# Reading an antibody interface with a DUF7793 protein

The target is a DUF7793 domain-containing protein from Chitinophagaceae: MELDTPYLHLRIKDNLLVGTYPGNLHIDLDIAHAIVRTRLSFTGGRNMPSIIMSQGVVSMDKPAREYLASEEGTLGLSASAIVVSSPFSRFLGNFFLRVNKPRKMPVKIFTDRLRAEEWLQQFIQQD

The starting binder is an antibody Fv: VH: QVQLVQSGAEVKKPGASVKVSCKAFGYTSTIYAIHWVRQAPGQGLEWVGWIFPLIGFTNYAQKFQGRVTMTRDTSISTAYMELSRLRSDDTAVYYCARESKNTGALKIWGQGTMVTVSS VL: DIQMTQSPSSVSASVGDRVTIACRASESIEIYVNWYQQRPGKAPQLLIYASKKLQSGVPSRFSGSGSGTDFTLTINSLQPEDFATYYCQQSFVGPTTFGGGTKLEIK

The site combines helices and loops. In the starting model, CDR-H2 lies against target helix residues R37, L40, E71 and E72, along with nearby L75. CDR-H3 follows the target's G44–N47 loop and reaches its tail, Q125–D127. The VL loops meet target M1, I12, N15, F42, R46 and Q125.

The structures and binding effects here are all model predictions, so experiments might tell a different story. Binder residues carry a VH or VL label, and unlabelled residues belong to the target. Numbering runs sequentially along each chain and follows no antibody scheme. Each candidate is built on and compared with the template, the best design so far.

## The VL edge of the site

What does the framework replacement VL Y49H do?

Prediction: Affinity is expected to stay about the same, and the template is kept. The tyrosine only grazes target D127, whereas histidine rests against it and forms a hydrogen bond. Meanwhile, VH S100 loses its bond to D127, and VL E30 loses its bonds to the backbone of D14 and N15. These changes may cancel out.

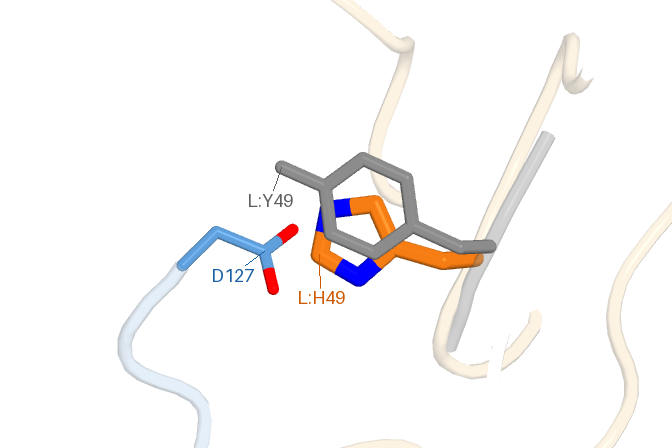
VL Y49H beside target D127, with the old side chain in gray, the new one in orange and the target in blue. Dashes in these pictures mark polar contacts in a single prediction; the text follows the consensus of the predictions, so the two can differ.

How does VL E30S, in CDR-L1, fare?

Prediction: It outperforms the template by a wide margin in silico and takes its place. Glutamate hydrogen-bonds to the backbone of target D14 and N15, while serine bonds to N15. VH N102 also gains a backbone bond to R46, although VL Y32 loses its bond to N15. A small, neutral side chain plausibly fits this spot better than a long, acidic one beside the acidic D14.

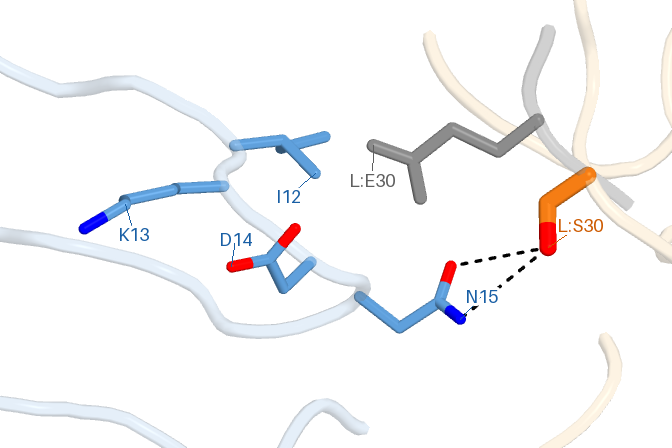
VL E30S with target I12, K13, D14 and N15.

## The helical face and VL position 32

What happens with VH I31D + VH F57L + VL Y32D?

Prediction: This is expected to be a much weaker binder. In the template, VH I31 touches target E71 and L75, VH F57 covers R37 and L40, and VL Y32 lies against R46. The candidate cannot be placed reliably, so its contacts are unknown. An aspartate near E71 could be repelled, but no single replacement can be blamed.

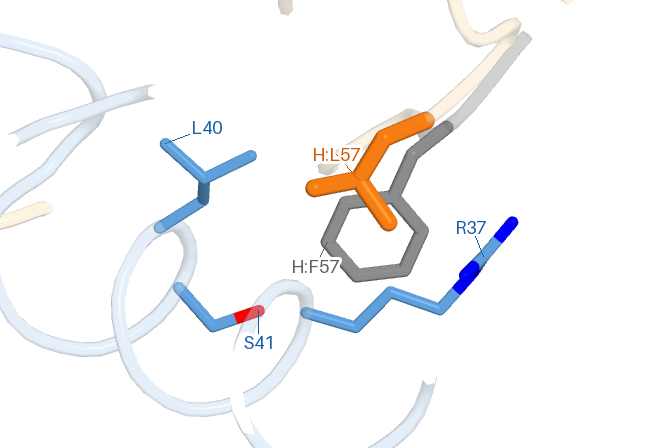
VH F57L, overlaid on the template's pose, with target R37, L40 and S41.

And VH F52Y + VL Y32R?

Prediction: Computed affinity is far lower, and the binding geometry is again uncertain. VH F52 normally sits among target L40, G45 and L75, and tyrosine adds only a hydroxyl to that ring. Arginine at VL 32 is the larger chemical change, putting a positive charge where tyrosine meets R46. Repulsion is a reasonable guess, though this pair does not isolate it.

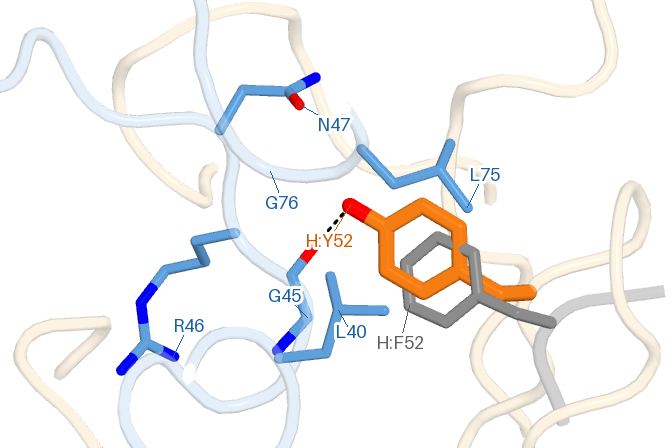
VH F52Y among target L40, G45, R46, N47, L75 and G76.

## The central loop and the tail

What comes of VH E99Q + VH K101Q, both in CDR-H3?

Prediction: Modelled affinity is higher, and both replacements join the template. VH E99 hydrogen-bonds to the backbone of target R46, whereas glutamine bonds to that of G44. VH Q101 keeps the backbone-to-backbone bond with N47 but loses the lysine's packing there. Neutral amides, which both donate and accept hydrogen bonds, may suit this stretch of exposed backbone. Still, bonds from VH W50 and VH N102 disappear, so the contacts do not fully explain the gain.

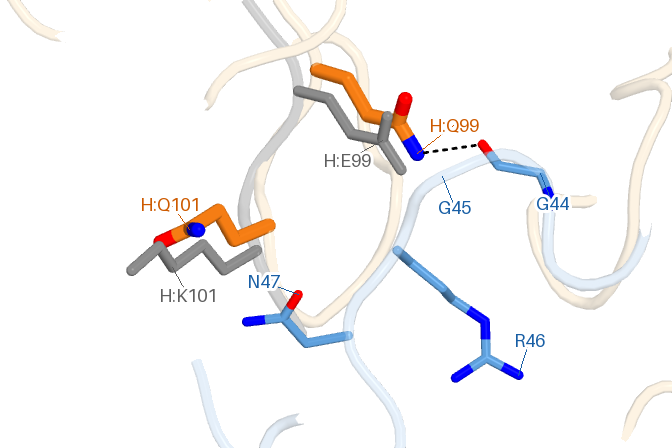
VH E99Q + VH K101Q along target G44, G45, R46 and N47.

Does VL K53R, in CDR-L2, change the picture?

Prediction: It performs about the same in silico and is not carried forward. Lysine only brushes target Q125 and D127, while arginine reaches the backbone of Q126 with a hydrogen bond. A bond to a potentially mobile chain end may be worth little.

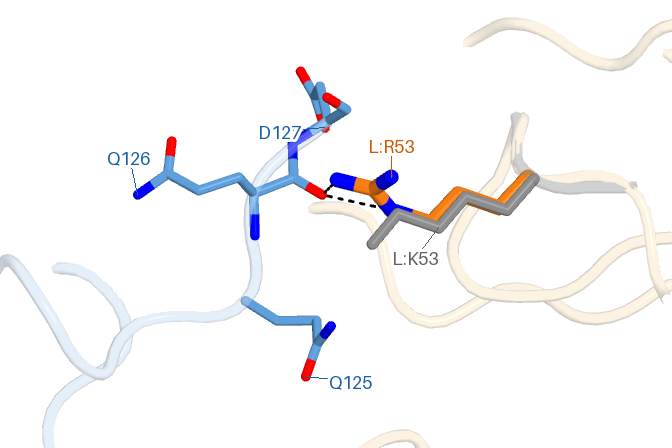
VL K53R near target Q125, Q126 and D127.

What about VL I31N, in CDR-L1?

Prediction: Expected affinity is essentially unchanged, so isoleucine stays. It leans on target Q125, whereas asparagine finds no lasting contact, and VH N102 also loses its packing against Q126. These particular tail contacts appear to contribute little.

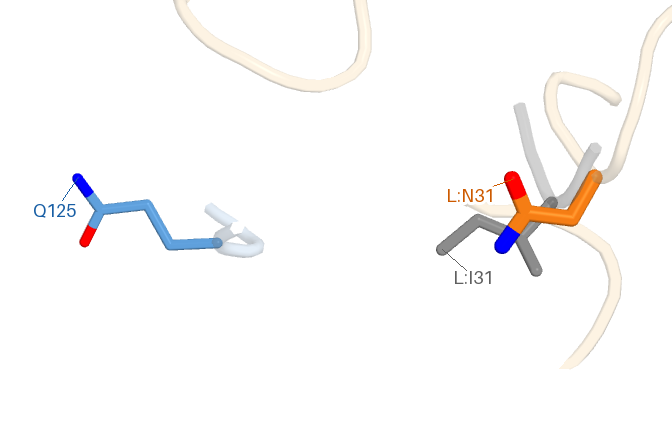
VL I31N next to target Q125.

## Around target R46 and the helices

How does VH L54R + VL Y32T + VL F92I compare?

Prediction: The candidate underperforms in silico. VH L54 touches target E71, E72 and L75, and arginine forms salt bridges to both glutamates while staying against L75. VL I92 preserves the phenylalanine's contact with I12 and its backbone bond to R46. VL T32, however, hardly reaches R46. Losing the VL aromatic rings may outweigh the salt bridges, but the effects cannot be separated.

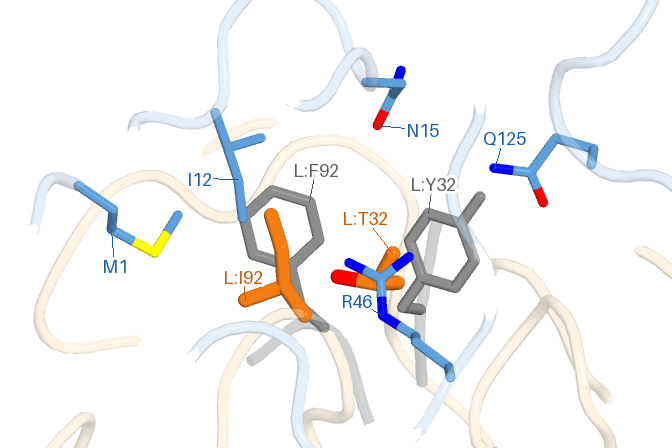
VL F92I + VL Y32T with target M1, I12, N15, R46 and Q125.

What is the effect of VH T103K + VL Y32R?

Prediction: A far weaker binder is expected. VH T103 hydrogen-bonds to target D127, and lysine gives that up for only glancing contact. VL R32 still lies against R46 and gains a salt bridge to D127, but its positive charge sits close to that of R46. Both candidates with this arginine so far fare very poorly, which supports repulsion without proving it.

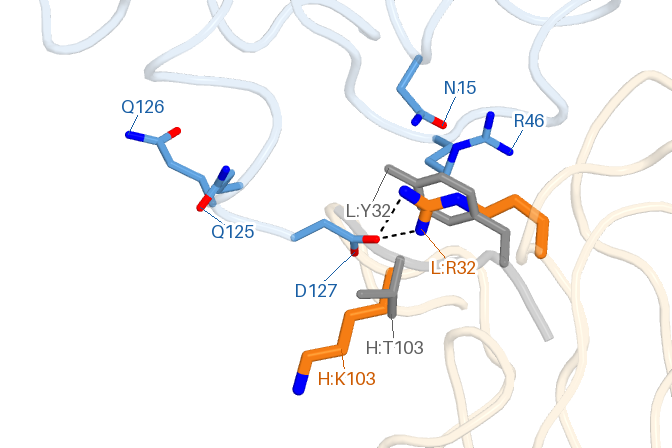
VL Y32R + VH T103K with target N15, R46 and Q125–D127.

Where does VH F57P + VH T103E + VL E27R land?

Prediction: It comes out roughly level in silico, and the template stands. Proline at VH 57 touches target E72 and L75 in place of R37 and L40, and neighbouring contacts rearrange. VH E103 loses the threonine's bond to D127, while VL 27 touches M1 with either charge. Neither the ring at VH 57 nor that bond seems essential, although compensation is possible.

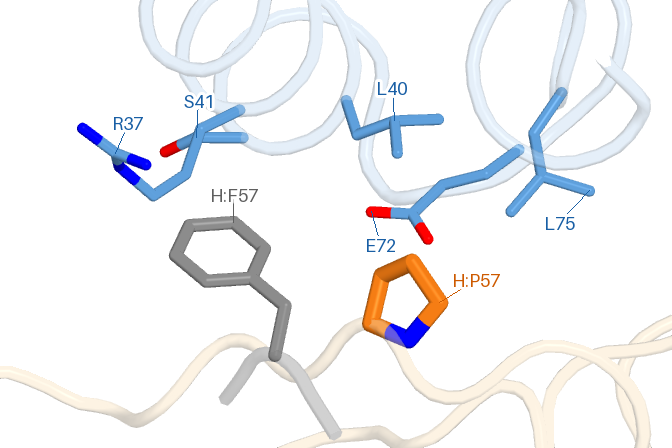
VH F57P with target R37, L40, S41, E72 and L75.

## CDR-H3 at the target's C-terminus

What follows from VH N102G + VH G104I + VL Y49N?

Prediction: Computed affinity is much lower, and no dependable binding arrangement emerges. In the template, VH N102 rests on target Q126, while VH G104 and VL Y49 only skim R46 and D127, respectively. Glycine allows backbone shapes that isoleucine does not, so adding one glycine and removing another could reshape CDR-H3. There are no reliable new contacts to confirm this.

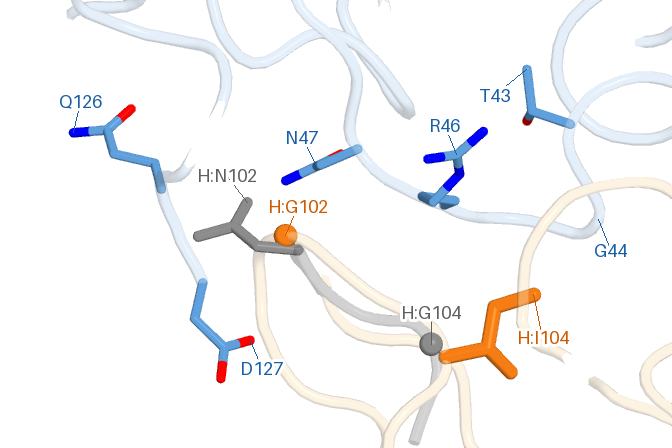
VH N102G + VH G104I with target T43, G44, R46, N47, Q126 and D127.

How about VH S100R + VH N102F?

Prediction: This candidate is expected to be a weaker binder. Arginine turns the serine's hydrogen bond with target D127 into a salt bridge. Phenylalanine extends beyond Q126 to N15, P49, I124 and Q125. At the same time, VL S30 loses its bond to N15 and VL I31 leaves Q125. The bulkier CDR-H3 may be intruding on the surface that CDR-L1 uses, so more contact need not mean a better fit.

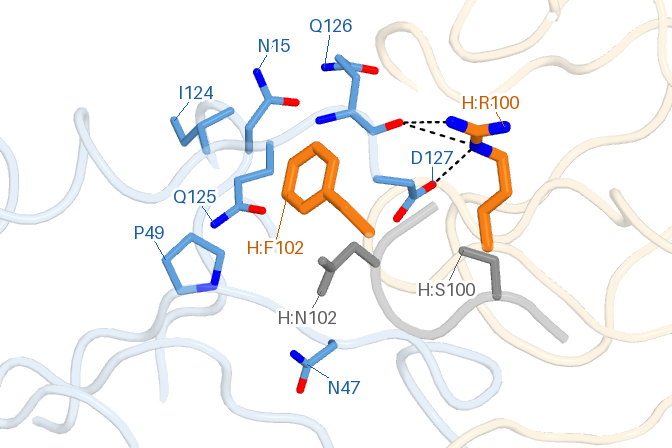
VH S100R + VH N102F with target N15, N47, P49 and I124–D127.

## CDR-H2 and the CDR1 loops

What does VH F52Y + VH F57L + VL Y32N yield?

Prediction: It is expected to be a stronger binder and becomes the template. VH Y52 keeps target L40 and L75 but leaves G45, and VH L57 covers R37 and L40 as phenylalanine does. Nearby, VH W50 gains contact with S41 and G45, and the VH I55 backbone bonds to R37. VL N32 trades packing against R46 for a hydrogen bond to N15.

CDR-H2 may settle more closely against the helix, but the credit belongs to the whole set. Both VH replacements also appear in earlier, much poorer candidates, which casts suspicion on their partners there, including the charged residues at VL 32.

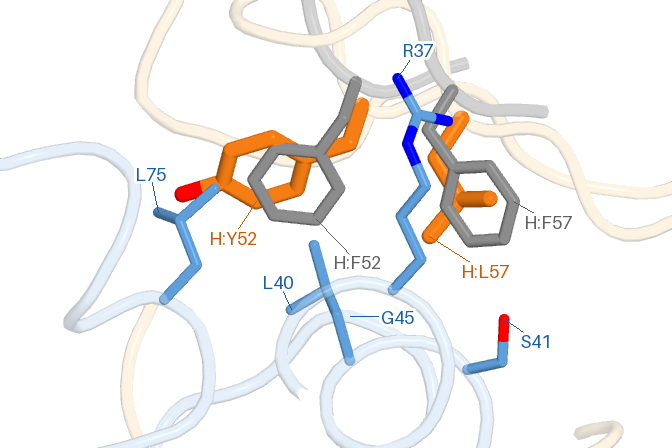
VH F52Y + VH F57L with target R37, L40, S41, G45 and L75.

What happens with VH A33V + VH L54K?

Prediction: Modelled affinity hardly moves, and neither replacement is kept. Valine, in CDR-H1, closes the gap that alanine leaves to target G45. Lysine keeps the leucine's contact with L75 and forms a salt bridge to E71, but no longer lies against E72. VH W50 loses L40 and G45, and VH I55 loses L75, which may offset the gains.

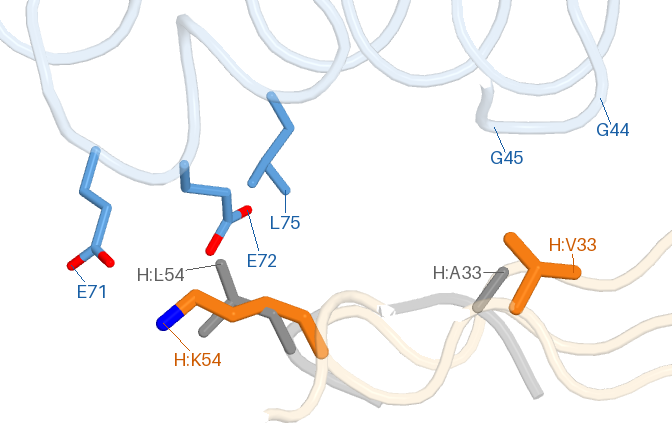
VH A33V + VH L54K with target G44, G45, E71, E72 and L75.

## CDR-L3 and CDR-L1

How does VL N32L + VL G94D fare?

Prediction: It underperforms heavily in silico. Leucine cannot make the asparagine's hydrogen bond to target N15 and scarcely meets R46. Aspartate touches G44, but the glycine's backbone-to-backbone bond with F42 is gone, as is the bond from VH N59 to S41. Either replacement could be responsible, since each removes a polar link that may help position the Fv.

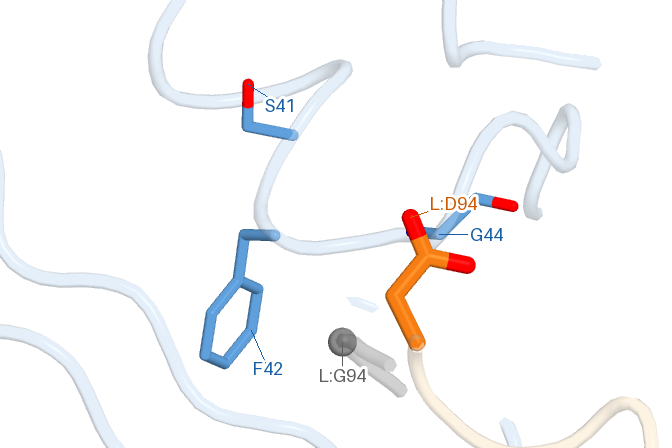
VL G94D beside target S41, F42 and G44.

What does VL F92W do on its own?

Prediction: Affinity is computed to be far lower. Tryptophan still touches target I12, but the backbone hydrogen bond from VL 92 to R46 disappears. Across the interface, VH Q99 shifts its bond from G44 to G45, and VH N59 loses its bond to S41. The larger ring probably displaces CDR-L3 and alters how the whole Fv sits.

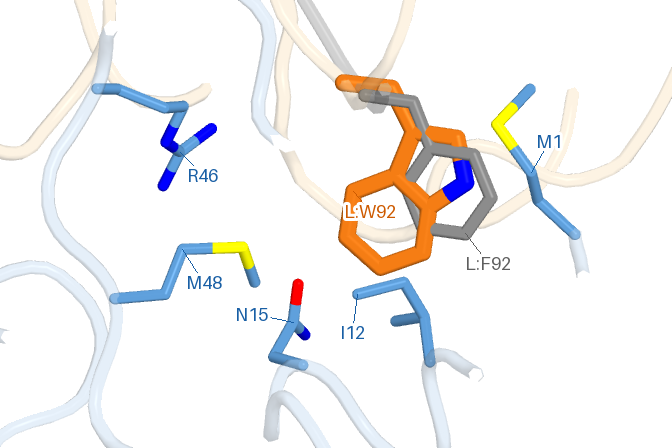
VL F92W among target M1, I12, N15, R46 and M48.

And VL S30Q?

Prediction: The result is expected to be a weaker binder, so serine stays. In this template serine only lightly touches target N15, whereas glutamine presses against D14 and N15 and bonds to the N15 backbone, much like the original glutamate. Elsewhere, VH N59 loses its bond to S41 and VH T103 leaves Q125. Because glutamine is neutral, side-chain length seems to matter here even without charge.

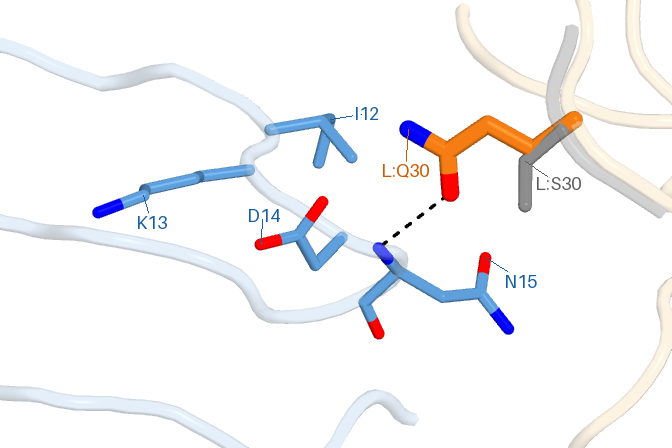
VL S30Q with target I12, K13, D14 and N15.

## The whole interface

The best design carries VH F52Y + VH F57L + VH E99Q + VH K101Q + VL E30S + VL Y32N. It far outperforms the starting Fv in silico, and its interface is predicted with confidence.

Its sequence is: VH: QVQLVQSGAEVKKPGASVKVSCKAFGYTSTIYAIHWVRQAPGQGLEWVGWIYPLIGLTNYAQKFQGRVTMTRDTSISTAYMELSRLRSDDTAVYYCARQSQNTGALKIWGQGTMVTVSS VL: DIQMTQSPSSVSASVGDRVTIACRASESISINVNWYQQRPGKAPQLLIYASKKLQSGVPSRFSGSGSGTDFTLTINSLQPEDFATYYCQQSFVGPTTFGGGTKLEIK

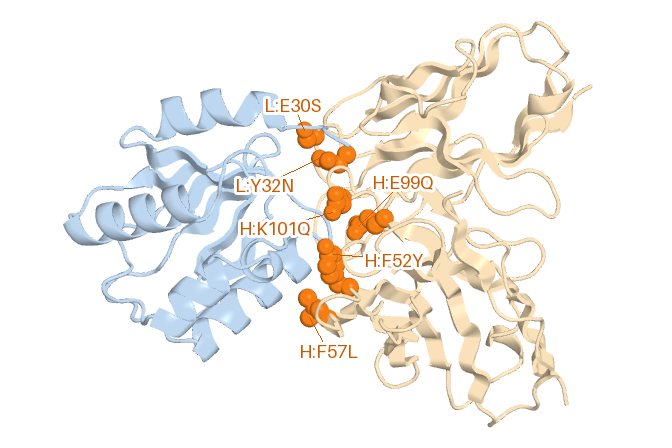
The final complex, with the target in pale blue, the binder in pale orange and the side chains that differ from the start as orange spheres.

On the target's helical face, the predictions favor aromatic and aliphatic side chains. VH W50, VH Y52, VH L54, VH I55 and VH L57 cover the patch around L40 and L75, with VH N59 bonding to S41. Candidates that add salt bridges from VH 54 show no net gain.

Along the central loop, they favor backbone hydrogen bonds and the neutral pair VH Q99 and VH Q101. The backbones of VL S91 and VL F92 hold R46, and VL G94 pairs with F42. That argues for keeping glycine at VL 94 and phenylalanine at VL 92, where tryptophan is strongly disfavored.

Near N15, the preference is for compact, neutral, polar residues: serine at VL 30 and, on the less direct evidence of combined replacements, asparagine at VL 32. Long side chains at VL 30 and charged ones at VL 32 look best avoided. At the tail, VH S100, VH N102 and VH T103 supply hydrogen bonds, and extra contacts bring no predicted benefit. The predictions favor keeping these residues small and polar, with VH G104 left in place.